The target was an AsnC family transcriptional regulator from Pseudomonadota, possibly a single domain of it: MHLTRYTDYSLRTLIYLGTRPEKLATIGEIATYHDISRNHLMKVVHQLGANGYIDTLRGKGGGIRLARPPKQIVVGDVVRSMEENMDIVACFQPDFNACVLAPACRLKTAMSEALQSFLATLDLYTLADLIGEQQKDMK

The starting design was a 66-residue minibinder: SRRERILRRIQLLERLLADVTAREGRIRKFGKPNDATQKQLRQAIADMRMLTSRLAEAKRAYAAEQ

The two are predicted to dock like this:
């Protein structure tokens, strides 16, 4: 299983914004910093906005920023929001009759539980955890 | 043993059910009032129902293995 490039870019964008909370960032500066095409990053920013992770401020002097504190951004939730078709096998698709083959249904169950376990592990981490040292008072 | 494997699956299903329950709470608390949020919420509720059913079946299988 390979997570999409958009999931990787989404996490990198959130980390960039989380380490720089005081200024609006432009798509251009994030694209340059991570060496990401502007077209891919525009899609990422749109989806992050739609899912409530960032605010976009249009116009002169505008940019993007986190819409929530880093401690309220759960990594597994970001991955789910960016992976629109996280079906491991074709029978997960909404218009597929997944139960016509009983062994295939058991395989689907096992793969579903594996995927949920992968995401549940990522749910143990927030963006604050990923950028931690900058957000916490030093010991 | 088969009984031990069933027990490990029960423990996994309990962890997954707790996780999806927490996730539902986050969607309700933080989600924007849009189609993406409603889709995420419906999926979480469907997962909770499915995991609850699988957990009940696994517990019956565990009891029957003796």
């Amino acid at each position: 299983m390979h997570l999409t490039r958009y999931t990787d870019y989404s996490l990198r964008t959130l980390i960039y914004l989380g380490t720089r909370p005081e200024k609006l960032a432009t798509i251009g500066e994030i694209a340059t910093y991570h060496d990401i095409s502007r077209n891919h990053l525009m899609k990422v920013v749109h989806q992050l906005g739609a899912n409530g992770y960032i605010d976009t401020l249009r116009g002169k002097g505008g940019g993007i920023r986190l819409a929530r504190p880093p401690k309220q951004i759960v990594v597994g939730d970001v991955v789910r929001s960016m992976e629109e078709n996280m079906d491991i096998v074709a029978c997960f698709q909404p218009d597929f009759n997944a139960c016509v083959l009983a062994p295939a249904c058991r395989l689907k169950t096992a793969m579903s539980e594996a995927l949920q376990s992968f995401l549940a592990t990522l749910d143990l981490y927030t963006l604050a955890d990923l950028i931690g040292e900058q957000q916490k008072d030093m010991k | 043993s088969r009984r031990e494997r069933i027990l490990r699956r029960i423990q996994l299903l309990e962890r997954l059910l707790a996780d999806v329950t927490a996730r539902e709470g986050r969607i309700r608390k933080f989600g924007k009032p849009n189609d993406a949020t409603q889709k995420q919420l419906r999926q979480a509720i469907a997962d909770m129902r499915m995991l609850t059913s699988r957990l009940a079946e696994a517990k019956r299988a565990y009891a029957a293995e003796q």

The site was largely helical. At one end, target E113 formed salt bridges with binder R9 and R54, while binder L13 and L16 lay against target E113, Q116 and S117. Further along, binder D19, R23 and R26 faced a charged patch of target D77, R80 and D123. Beyond it, binder F30 met target Q72, and binder loop residues K32 and N34 hydrogen-bonded to the target backbone at G49 and A50. All structures and outcomes came from computational prediction, and none was confirmed by experiment. Each design was a mutation of the best design so far and was compared with it.

The binder was first altered by R54H, and its predicted grip on the target tightened. In the second helix, histidine replaced the salt bridge to target E113 with a hydrogen bond and lay against both T109 and E113. Binder A36 and D47 gained contacts with target A50 and Q116, respectively, while binder Q40 lost its hydrogen bond to target N51. The shorter side chain may have let the helix seat better. R54H was carried forward.

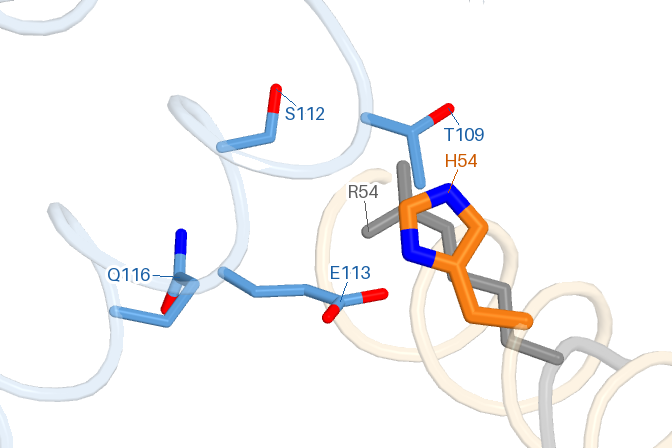
R54H, with the old side chain in gray, the new one in orange, and target T109, S112, E113 and Q116 in blue. Dashes in these pictures mark polar contacts in a single prediction; the text follows the consensus of the predictions, so the two can differ.

For variant R23N, predicted affinity fell sharply. In the best design so far, this first-helix arginine paired with target D77 and rested against R80, despite their like charges. Asparagine is shorter and neutral, so it presumably could not maintain that pairing, although the variant could not be placed reliably on the target.

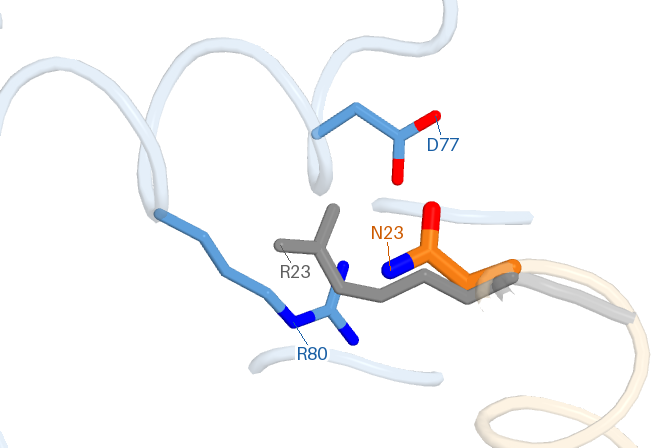
R23N laid onto the earlier design's pose, with target D77 and R80.

F30D probably left the binder holding the target far less tightly. The phenylalanine, late in the first helix, had lain against target R68 and Q72. The modelled binding mode became uncertain, but the result suggested that a broad ring served better here than a small acid, even beside an arginine.

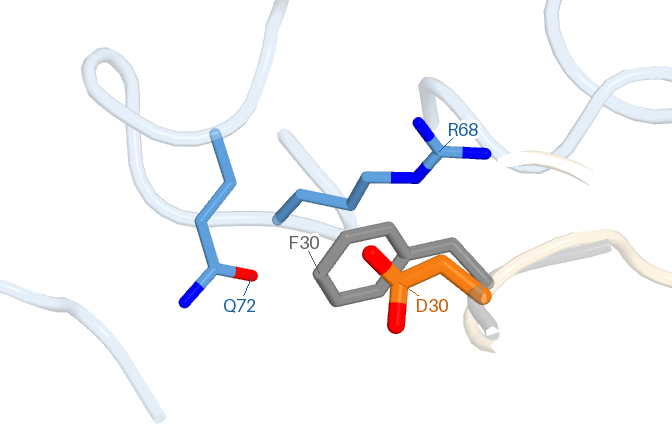
F30D laid onto the earlier design's pose, with target R68 and Q72.

Altering the binder by H54F loosened its computed grip. Phenylalanine still touched target T109 and E113 and also reached S112, but it could not hydrogen-bond to E113, and binder L16 lost contact with target S117. The extra nonpolar surface apparently did not make up for the polar partner taken from the glutamate.

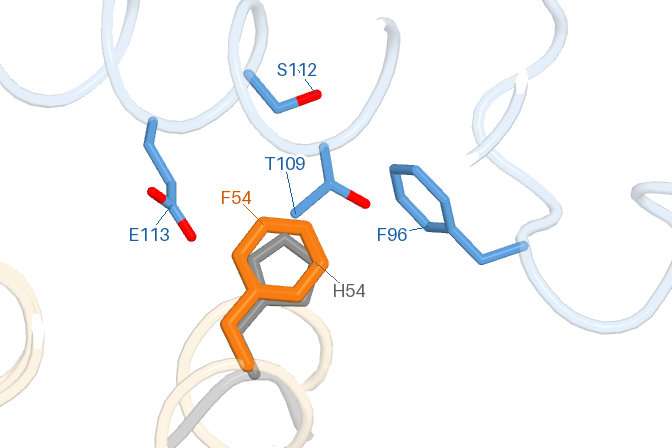
H54F with target F96, T109, S112 and E113.

Variant H54N roughly matched the best design so far in predicted affinity. Asparagine kept the hydrogen bond to target E113 without the ring's packing, and binder A36 and M50 lost contact with target A50 and Q116. A compact hydrogen-bonding group thus seemed more important than a ring. Histidine was retained.

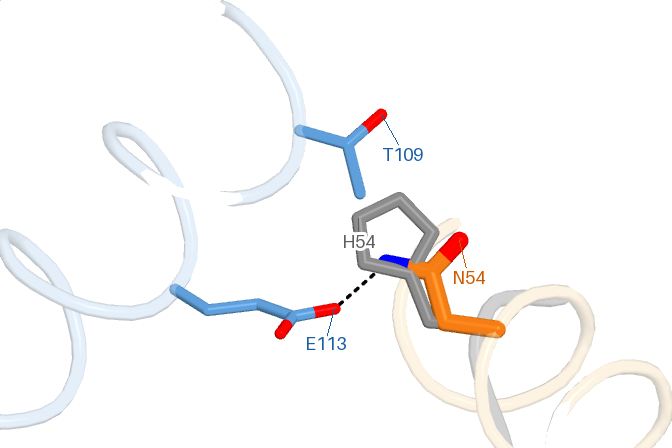
H54N with target T109 and E113.

Q43S was expected to leave binding about as tight as before. Neither glutamine nor serine at this second-helix position made a lasting contact with the target, which plausibly explains the indifference. The mutation was not kept.

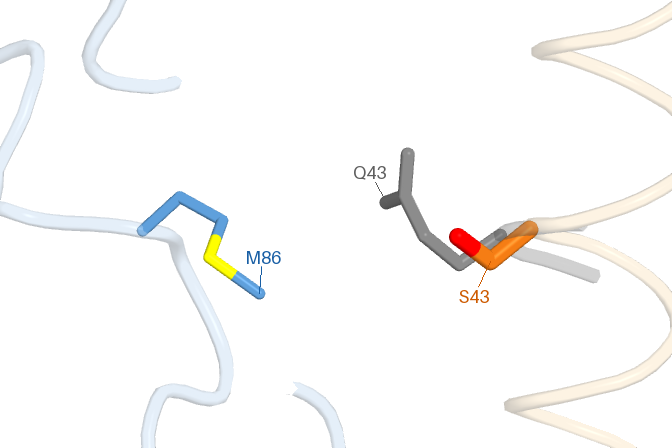
Q43S with target M86.

With L16M, the binder's modelled hold weakened. Methionine, in the middle of the first helix, met target Q116 and S117 just as leucine had, so the contacts did not explain the loss. Branched leucine may simply fit this surface better than a more flexible chain.

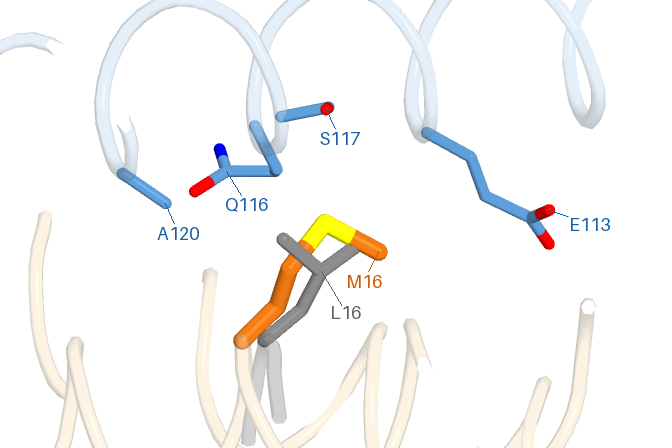
L16M with target E113, Q116, S117 and A120.

For variant D47N, computed affinity stayed about level. This second-helix aspartate had hydrogen-bonded to target Q116. Asparagine stayed against Q116 without that bond, and binder M50 lost its own contact with the glutamine. Neither the charge nor the bond appeared essential, though aspartate was retained.

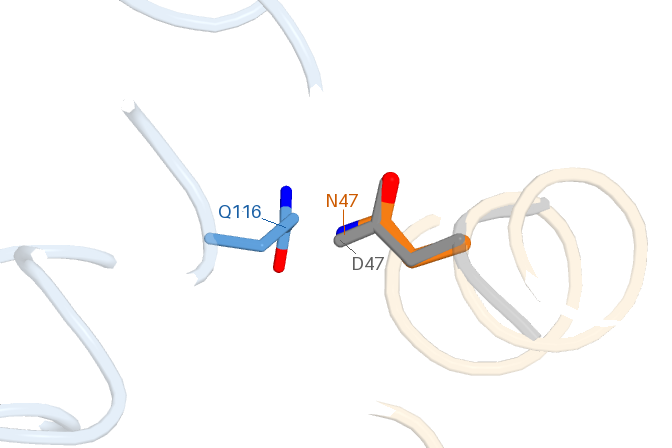
D47N with target Q116.

D47H probably made binding much weaker. Histidine only grazed target Q116, binder M50 came away from target S112 and Q116, and binder A36 left target A50. Since asparagine had been tolerated, the likelier cause was the ring's bulk disturbing the second helix, rather than the lost charge.

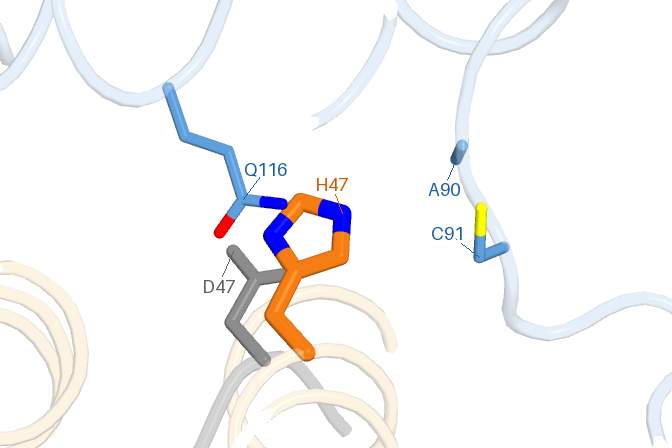
D47H with target A90, C91 and Q116.

When the binder was altered by D19S, its predicted grip tightened. This first-helix aspartate had formed a salt bridge with target R80 but also sat close to the like charge of D123. Serine hydrogen-bonded to D123 instead and stayed against target A120. Relief of the repulsion seemingly outweighed the lost bridge, along with the loss of binder R26's bridge to target D123 and binder D47's packing against target Q116. D19S joined R54H in the best design so far.

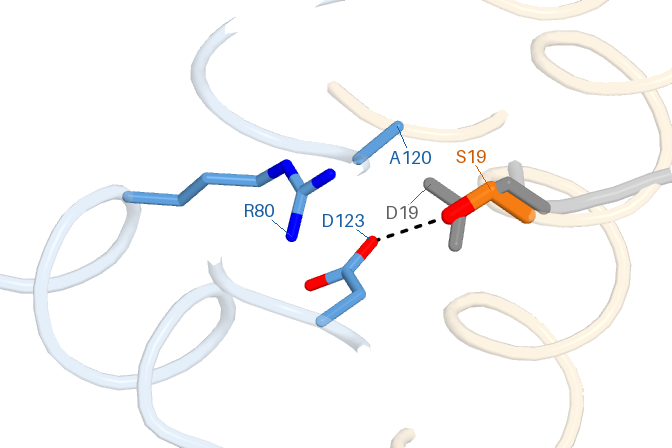
D19S with target R80, A120 and D123.

Variant S19P showed a steep drop in predicted affinity. Proline touched target D123 but gave up the hydrogen bond to it and the contact with A120. It also lacks the backbone NH that a helix needs, so it may have distorted the first helix as well.

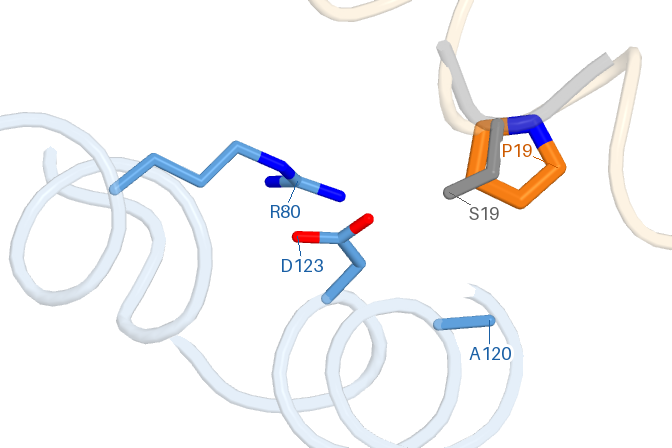
S19P with target R80, A120 and D123.

Q40S probably left binding much as it was. The glutamine, early in the second helix, had rested against target S81, whereas serine only brushed target N51, and binder M50 lost contact with target Q116. The S81 contact therefore seemed dispensable, but glutamine was retained.

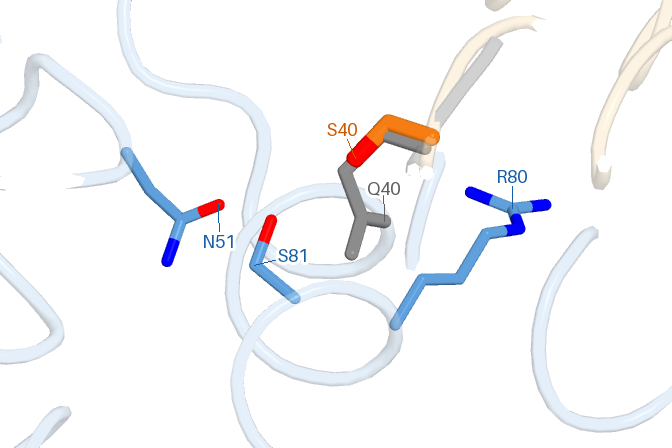
Q40S with target N51, R80 and S81.

Altering the same position by Q40L loosened the modelled grip. Leucine preserved the contact with target S81, while binder A36 lost its contact with target A50. Other designs had lost that contact without penalty, so a nonpolar group in polar surroundings was the more plausible cause.

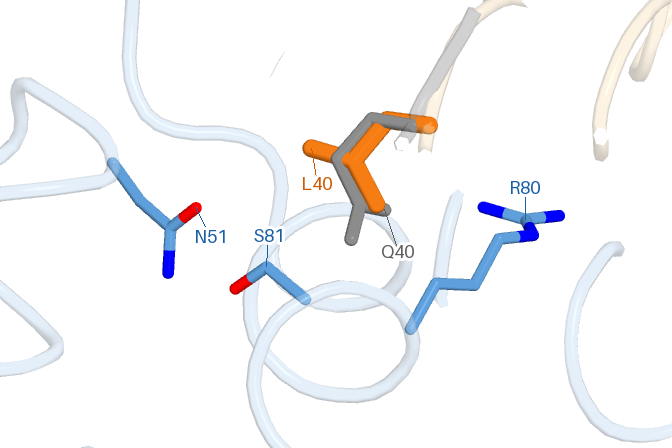
Q40L with target N51, R80 and S81.

For variant S19N, computed affinity was essentially unchanged. Like serine, asparagine touched target A120 and hydrogen-bonded to D123. It also lay against D123, and binder R26 regained its bridge to that residue as binder D47 regained its packing with target Q116. The result supported the idea that position 19 needed a neutral donor. Serine was retained.

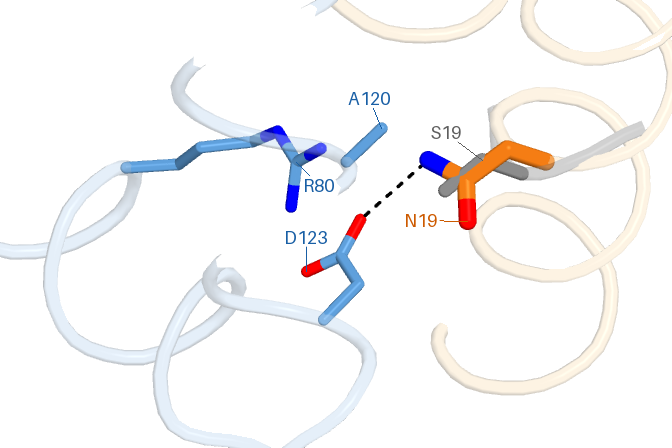
S19N with target R80, A120 and D123.

R9Y was predicted to leave the binder far more loosely bound. The arginine, early in the first helix, had formed a salt bridge with target E113, the only one remaining to that glutamate. No dependable complex emerged with tyrosine, which suggested that the charge pair helped anchor this end of the interface.

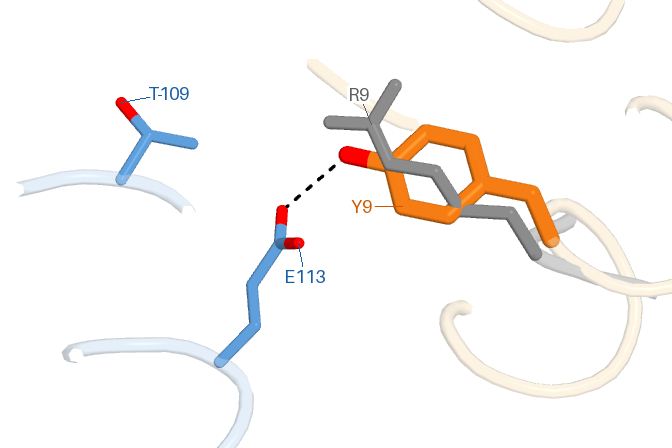
R9Y with target T109 and E113.

The reversion H54R, now made alongside S19, greatly loosened the predicted grip. Arginine restored its salt bridge to target E113 and touched T109. However, binder A36, Q40 and M50 lost contact with target A50, S81 and S112, respectively, and Q40 returned to target N51. As in the first design, the long side chain appeared to seat the second helix less well.

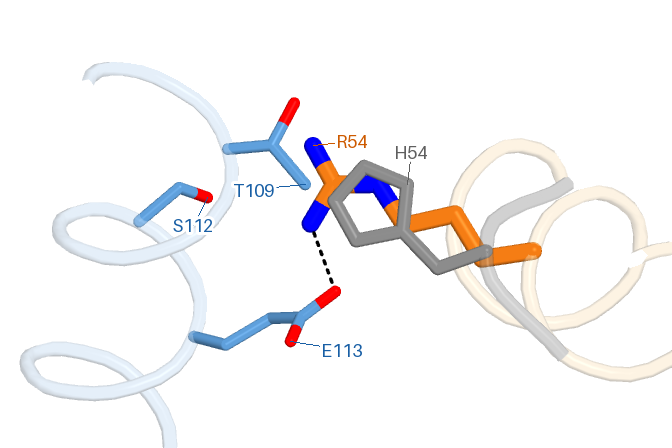
H54R with target T109, S112 and E113.

Variant R15I had about the same predicted affinity as the best design so far. Neither residue at this first-helix position engaged the target persistently, so exchanging a charge for a nonpolar group presumably mattered little. The mutation was not kept.

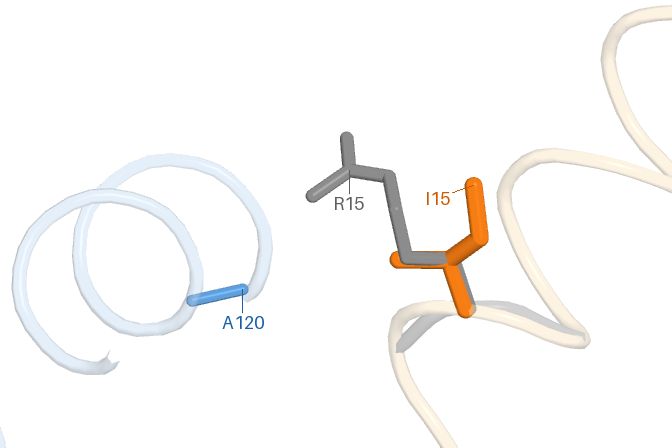
R15I with target A120.

The best design overall was D19S+R54H, which was predicted to bind far better than the start and had a confidently modelled interface: SRRERILRRIQLLERLLASVTAREGRIRKFGKPNDATQKQLRQAIADMRMLTSHLAEAKRAYAAEQ

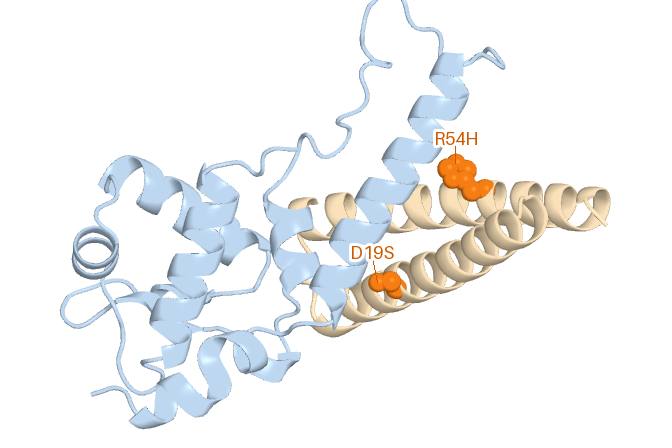
The whole final complex, with the target in pale blue, the binder in pale orange, and the side chains that differ from the start as orange spheres.

On the binder's first helix, the predictions favored arginine at 9 for target E113, arginine at 23 for target D77, a broad ring at 30 against target R68 and Q72, and leucine over methionine at 16 against target Q116 and S117, although each preference rested on a single substitution. Position 19 did best with a small neutral donor for target D123, either serine or asparagine.

On the second helix, they favored a compact hydrogen-bonding residue at 54 for target E113, either histidine or asparagine, together with aspartate or asparagine at 47 beside target Q116 and a polar residue at 40. Binder positions 15 and 43 tolerated the changes tried. The binder's loop contacts with target G49 and A50, and binder R26's bridge to target D77, persisted in the final design but were not tested directly. The predictions argued against an acid or proline at binder position 19, histidine at 47, leucine at 40, and arginine or phenylalanine at 54. A salt bridge was not in itself an advantage, since both retained mutations traded one for a hydrogen bond.